# Nanobody designs against a nucleotidyltransferase-like protein

Target, a nucleotidyltransferase-like protein from Thermomonosporaceae: MLASGVTPAFGTDGHLPCGRYRVDMEAAYDLLVGADRFKSSATRPHLWRNLTIYLLVFDDLEREYAGILGGCSIIHNLWIGGSFVSTKNEPDDIDLTVFTDAEAIDALKNKPGSGWIKDAFNRDKIQVRYGLDPHQVNYVAVPRVFRPTDMTLRERDYFRDRGRFDDWWQRTHPPGTVDKQAPTVESCVPARGYLEVTL

Starting nanobody, numbered sequentially along the chain: QVQLVESGGGLVQPGGSLRLSCAASRSIYDFYPVGWYRQAPGKERESVASHRPYGSAKYADSVKGRFTISRDNAKNTVYLQMNSLKPEDTAVYYCTTRVFGSRGDSWGQGTQVTVSS

Folding the sequences together gives this model.
């Protein structure tokens, strides 16, 4: 059970213990950028600045269409994983999953400026422009007790995609392997934790 | 929580200059947009200047060319340099920054600027 305001600590292996740790944006900054261990990092403040700018584009769109959205956010939360959530001093990018509200996305279809939602998940462009590697998951609230056979297609896609990234952000490469090596049975075992960041 | 404190307001003659300061309680100005708003008596609050970390500053048409927003990230401070002041610039000036997960920005308490002979 996650406690608000409690941040995890990196282990001696340079990773968080396996699991998903819920923190707010301030706590994530303190752990990943502001901590004394990262005092000399050049890339961490730069990447965090770019993450903030990226999120502000969504915030601008939310403000423009607040009436249509009924005050709801386009983004529910983020998951942040990869080497940015490790003791690596100079990570190349921030790996993240962005949970977008499926109903908000529907409401903004064909509205001026809503093309950002598609552009925000063009990973090549976003990597070059911001140093981010974003993956979209369309969040759907399921405010009921249910069986798997009772889920709508959109709900099934949400749980599938959520489960995929919950697994992926807990993987790492075994010592002595090359970066971006194809997954194996050994490499798919959970070996590290990641952050769920509330905005 | 971030706290913002404005200073540098006062009484000035038309054509004069003032420099407003906005100190933040923590280091945020590298990462967040900053802005200045003003509110004259009986009027709605209006944006005066804004600056994103990665972009150029933007100004209201009524102050363009006369006002300059800048930031000193080492001091966690944002400035509004106001030149060629006019009586219609009389207002309470607020600095602001955006905060994620909130409908509202963080705001200071405001500083009074009065332009009068």
């Amino acid at each position: 059970m996650l406690a608000s305001g409690v941040t995890p600590a990196f282990g001696t292996d340079g990773h968080l213990p396996c699991g998903r740790y819920r923190v707010d944006m301030e706590a994530a900054y303190d752990l990943l950028v502001g901590a004394d261990r990262f005092k000399s990092s050049a890339t961490r403040p730069h990447l965090w600045r770019n993450l903030t700018i990226y999120l502000l584009v969504f915030d601008d769109l939310e403000r423009e269409y607040a009436g249509i959205l009924g005050g709801c956010s386009i983004i529910h939360n983020l998951w942040i994983g990869g080497s940015f959530v490790s003791t690596k001093n100079e990570p190349d990018d921030i790996d993240l999953t962005v949970f977008t509200d499926a109903e908000a996305i529907d409401a903004l279809k064909n509205k001026p400026g809503s093309g950002w939602i598609k552009d925000a998940f063009n990973r090549d462009k976003i990597q070059v422009r911001y140093g981010l590697d974003p993956h979209q998951v369309n969040y759907v609230a399921v405010p009921r007790v249910f069986r798997p056979t009772d889920m709508t297609l959109r709900e099934r896609d949400y749980f599938r995609d959520r489960g995929r990234f919950d697994d992926w952000w807990q993987r790492t490469h075994p010592p002595g392997t090359v970066d971006k090596q194809a997954p194996t049975v050994e490499s798919c075992v959970p070996a590290r934790g990641y952050l769920e960041v509330t905005l | 929580q971030v706290q913002l404190v404005e200073s540098g307001g006062g009484l000035v003659q038309p054509g004069g200059s003032l420099r407003l300061s906005c100190a933040a309680s923590r280091s945020i100005y590298d990462f967040y947009p900053v802005g200045w708003y003003r509110q004259a008596p009986g009027k709605e609050r209006e944006s005066v200047a804004s600056h994103r970390p990665y972009g150029s500053a933007k100004y209201a048409d009524s102050v363009k060319g006369r006002f300059t927003i800048s930031r000193d990230n080492a001091k966690n401070t944002v400035y509004l340099q106001m030149n060629s002041l006019k009586p219609e610039d009389t207002a309470v000036y607020y600095c602001t920054t955006r905060v994620f997960g909130s409908r509202g920005d963080s705001w200071g308490q405001g500083t009074q600027v009065t332009v009068s002979s």

All structures here are predicted, and each effect comes from comparing computed interfaces rather than from measurement.

## Design 1

In terms of predicted binding, P to I at position 33, in CDR1, is a large improvement over the starting nanobody. Both side chains rest on the target's helical L56, which the branched isoleucine may cover better. The pose also shifts: binder Y29 now packs on target E26 and Y29 and hydrogen-bonds to target D30, while binder R26, F31 and Y32 give up some packing. The gain may owe as much to this repositioning as to the side chain. This design becomes the incumbent.

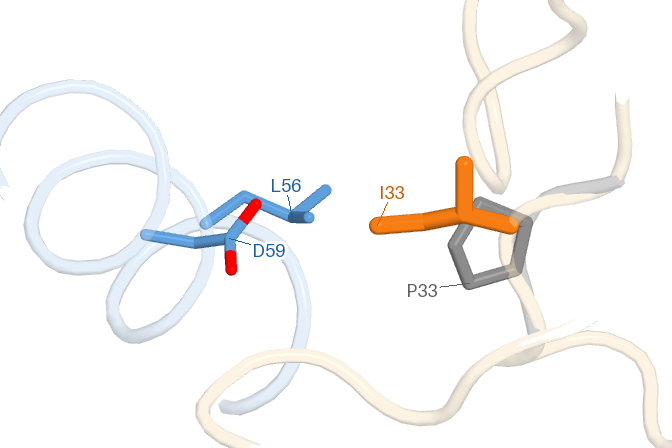
P to I at position 33 near target L56 and D59, with the old binder laid onto the new pose (old side chain gray, new one orange, target residues blue). These views use one predicted model apiece and draw its polar contacts as dashes; the text counts only contacts that most of the models share.

## Design 2

With F to P at position 100 and G to L at position 101 in place, the binder is predicted to outperform the incumbent. In CDR3, P100 keeps the phenylalanine's contacts with target L55, L56 and D59 but lets go of M25 and T52. Where glycine only grazed the surface, L101 lies against target L55, F58, D59, I75 and L199, and its backbone hydrogen-bonds to D59. Filling this largely hydrophobic patch is a plausible cause, though neither edit is tested alone. Both carry forward.

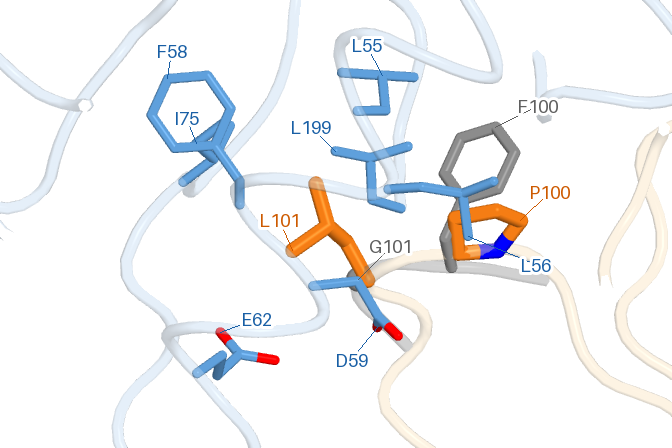
F to P at position 100 and G to L at position 101, with target L55, L56, F58, D59, I75 and L199.

## Design 3

Once Y to W at position 54 and L to E at position 101 are made, the binder is expected to grip the target far more loosely than the incumbent does. No reliable pose emerges, so there are no new contacts to read. Tryptophan may be too bulky where CDR2's tyrosine met target R49 and T52, and glutamate would bring charge to a greasy patch beside acidic D59. Neither edit is kept.

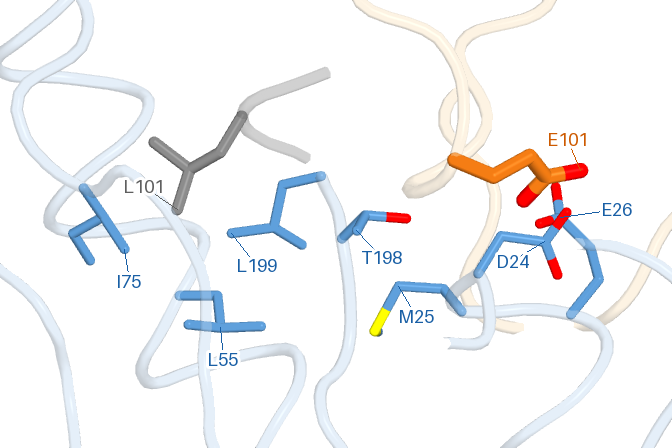
L to E at position 101, laid onto the earlier design's pose, with target residues including L55, I75 and L199.

## Design 4

The variant with Y to W at position 29 and L to Q at position 101 is predicted to bind much less strongly. In CDR1, W29 still packs on target E26 and Y29 but loses the hydrogen bond to D30. Q101 adds hydrogen bonds to target D59, E62 and the I75 backbone, yet no longer reaches L199. These bonds may not repay the cost of burying a polar amide, although either edit could drive the loss. The incumbent stays.

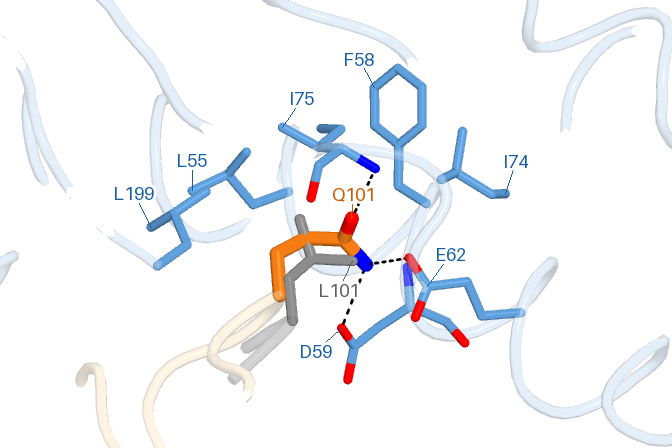
L to Q at position 101, with target L55, F58, D59, E62, I75 and L199.

## Design 5

With R to Q at position 52 and Y to R at position 54, computed affinity for the target decreases. Binder R52 packed on target L56 and formed a salt bridge with D60, whereas the neutral Q52 hardly reaches either. R54 packs on target R49 and I53, but sets its positive charge beside that of R49. Both CDR2 edits look electrostatically unfavorable, and both are dropped.

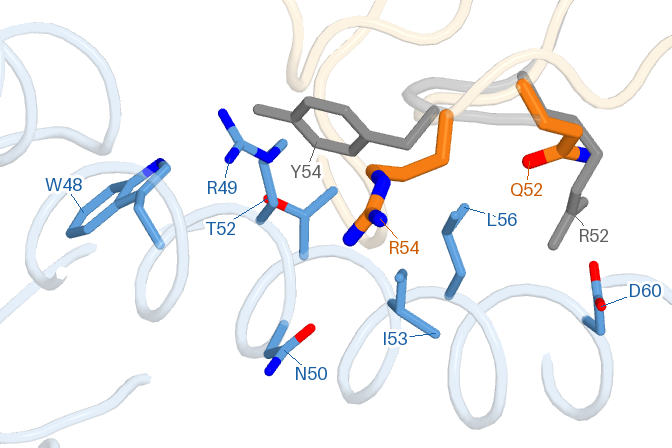
R to Q at position 52 and Y to R at position 54, with target R49, T52, I53, L56 and D60.

## Design 6

R to K at position 52 leaves predicted binding about the same. Lysine gives up the packing on target L56 but keeps the salt bridge with D60, which suggests that the charge matters more here than arginine's shape. The incumbent keeps R52.

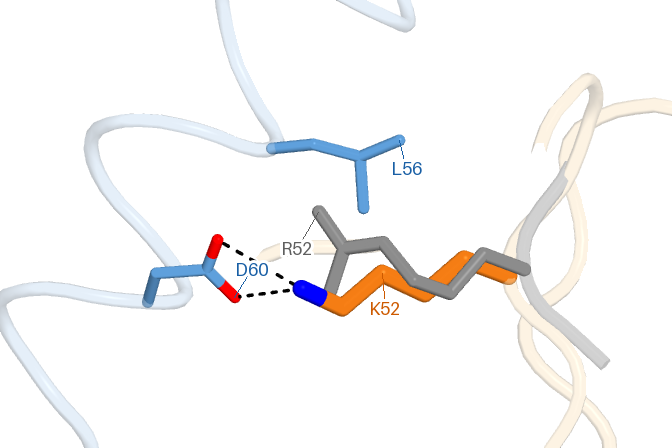
R to K at position 52, with target L56 and D60.

## Design 7

For predicted binding, Y to W at position 29 with L to I at position 101 is a step backward from the incumbent. W29 makes no lasting contact, forfeiting the tyrosine's hold on target E26, Y29 and D30. I101 reproduces the leucine's contacts, including the backbone hydrogen bond to target D59. Position 29 is therefore the likelier source of the loss, and the pair is set aside.

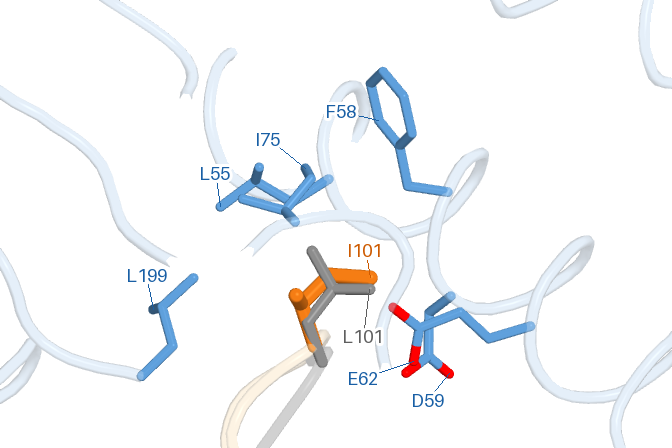
L to I at position 101, with target L55, F58, D59, I75 and L199.

## Design 8

With R to K at position 52 and G to R at position 55 in place, the modelled binder outperforms the incumbent. Glycine had no stable contact, while R55 forms a salt bridge with target D60. K52 packs on target L56 and pairs with both D59 and D60. Binder R26, Y54 and L101 also pick up contacts with target E26, I53 and E62, respectively. Since lysine alone made little difference in design 6, the gain probably comes from R55, perhaps together with K52, adding positive charge opposite this acidic stretch of helix. This is the new incumbent.

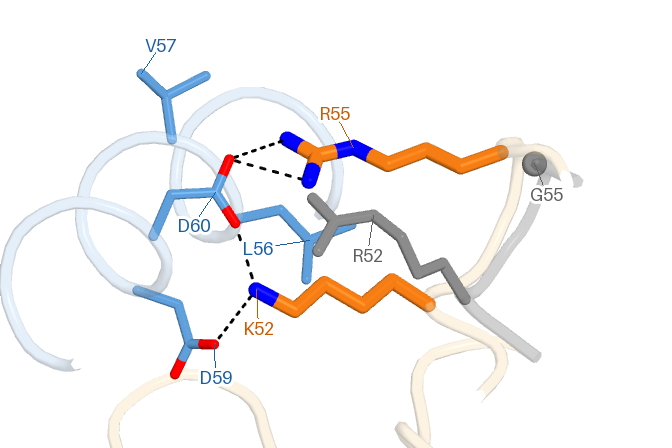
R to K at position 52 and G to R at position 55, with target L56, D59 and D60.

## Design 9

Once Y to F at position 29 and F to Y at position 31 are made, the binder is expected to hold the target more loosely than the incumbent does. F29 lacks the hydroxyl that bonded to target D30 and loses its steady packing as well. Y31 stays on target Y29, W48 and T52, but trades M25 and E26 for R49. The salt bridge from binder D105 to target R63 also goes. The hydroxyl seems better placed at 29 than at 31, and neither edit is kept.

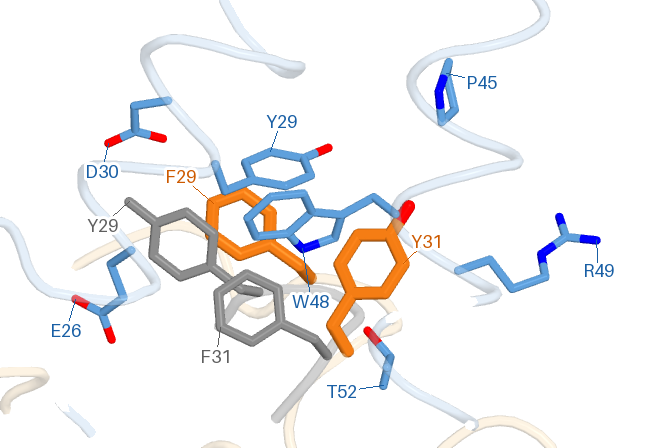
Y to F at position 29 and F to Y at position 31, with target E26, Y29, D30, W48, R49 and T52.

## Design 10

The variant with F to Y at position 31 and R to L at position 98 is predicted to bind far less strongly. Y31 again loses target M25 and E26. In CDR3, R98 formed a salt bridge with target D59 and packed on R63 despite their like charges; L98 only brushes R63. Binder D105 also loses its pairing with R63. Disrupting this charged network may deepen the loss, and the incumbent stands.

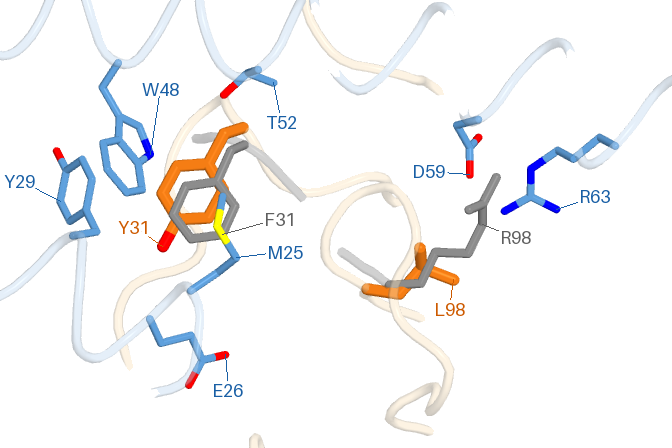
F to Y at position 31 and R to L at position 98, with target M25, E26, Y29, W48, T52, D59 and R63.

## Design 11

Given Y to I at position 54 and S to D at position 102, computed affinity falls sharply. I54 keeps target R49 and I53 but loses T52, which the tyrosine covered. D102, like the serine before it, sits at the fringe of the interface, only skimming target L199 and now R63. These modest changes do not explain so large a drop. Both edits are dropped.

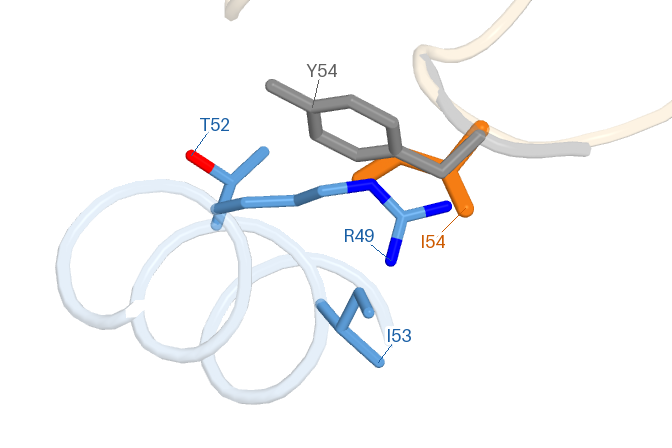
Y to I at position 54, with target R49, T52 and I53.

## Design 12

V to F at position 99 with L to I at position 101 greatly diminishes predicted binding. I101 retains the leucine's contacts. In CDR3, F99 extends beyond valine's partner, target M25, to E26, while binder F31 loses both of those residues and binder Y29 loses its packing on target D30. The larger ring appears to crowd CDR1 out of its place. The incumbent is unchanged.

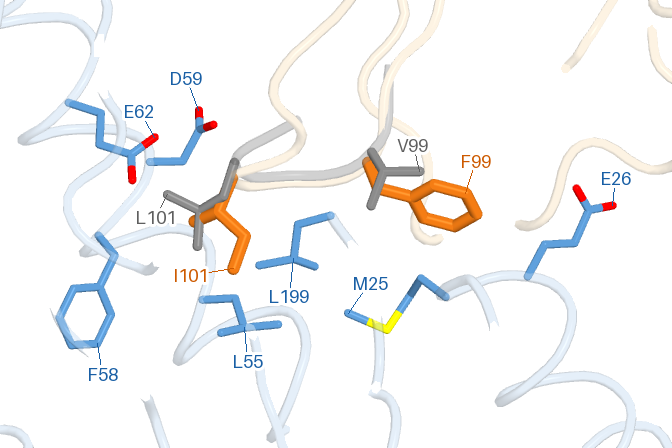
V to F at position 99 and L to I at position 101, with target M25, E26, L55, F58, D59 and L199.

## Design 13

In terms of modelled binding, K to Y at position 52 with R to E at position 98 is a setback relative to the incumbent. Y52 stays on target L56 and hydrogen-bonds to R63, but gives up the salt bridges with D59 and D60. E98 pairs with target R63 instead of D59, while binder D105 loses R63. Courting R63 at the expense of the aspartates looks like a poor trade, and neither edit carries forward.

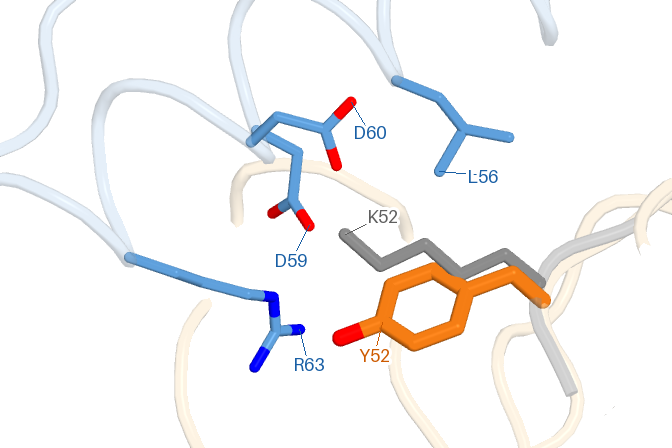
K to Y at position 52, with target L56, D59, D60 and R63.

## Design 14

With P to R at position 53 and Y to F at position 54 in place, the binder is predicted to fall far short of the incumbent. The pose is too uncertain for contacts to explain the result. P53 sat on target T52 and L56, and a long, charged arginine may fit poorly there or loosen CDR2. The loss of the Y54 hydroxyl could also contribute. The incumbent stays.

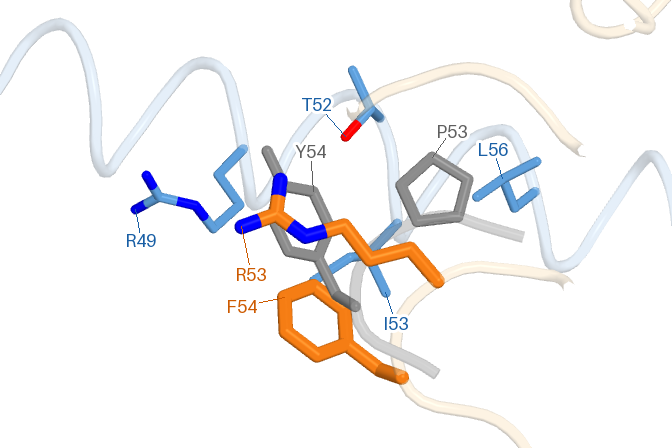
P to R at position 53 and Y to F at position 54, with target R49, T52, I53 and L56.

## Design 15

Once L to I at position 101 is made, the binder is expected to grip the target about as tightly as the incumbent does. Isoleucine keeps the hydrophobic patch and the backbone hydrogen bond to target D59, though it loses E62. Elsewhere, binder R26 and R103 lose polar contacts with target E26 and S73 at little apparent cost. This tolerance points to F99 as the problem in design 12 and, less directly, to W29 in design 7. Leucine is retained.

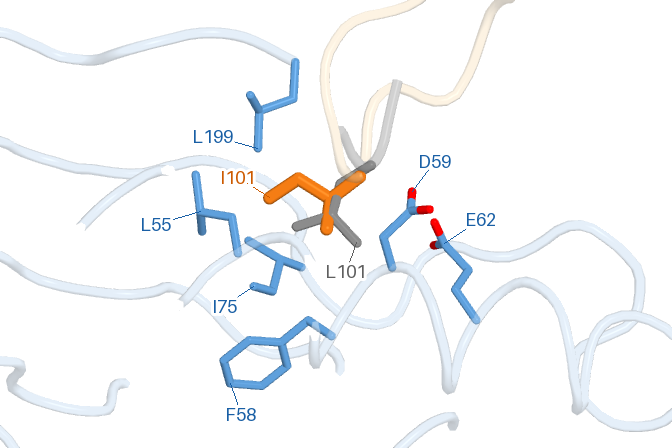
L to I at position 101, with target L55, F58, D59, E62, I75 and L199.

## The final design

Design 8 is the best overall, with a confidently modelled interface and far better predicted binding than the start. It differs from the start by I33, K52, R55, P100 and L101.

Final sequence: QVQLVESGGGLVQPGGSLRLSCAASRSIYDFYIVGWYRQAPGKERESVASHKPYRSAKYADSVKGRFTISRDNAKNTVYLQMNSLKPEDTAVYYCTTRVPLSRGDSWGQGTQVTVSS

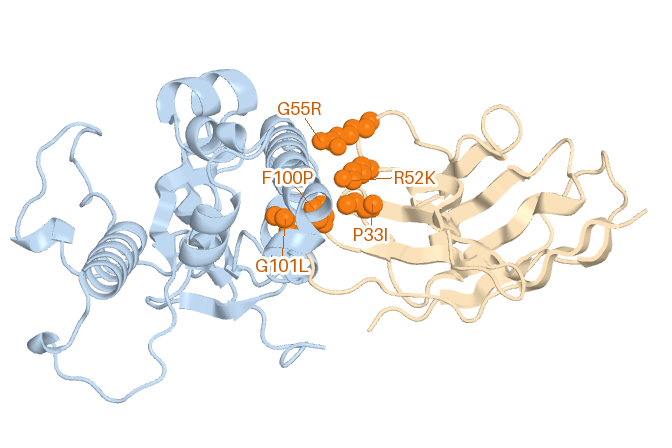
The whole final complex, with the target pale blue, the binder pale orange and side chains that differ from the start as orange spheres.

## What this target wants

The predictions favor aliphatic side chains along the target's hydrophobic surface: isoleucine at binder position 33 against L56, flanked by P53 and P100, and leucine or isoleucine at 101 against L55, F58, I75 and L199. They also favor positive charge at binder positions 52, 55 and 98, facing target D59 and D60, with binder D105 left to pair with target R63.

The preferred aromatics are tyrosine at 29 for its hydrogen bond to target D30, phenylalanine at 31 against target M25, Y29 and W48, and tyrosine at 54 across target R49, T52 and I53.

The predictions disfavor polar or acidic residues at 101, a bulky ring at 99, tryptophan at 29, replacing P53 or Y54, and removing the positive charge at 52 or 98. These cautions come from paired edits, so the blame on any single position remains an inference.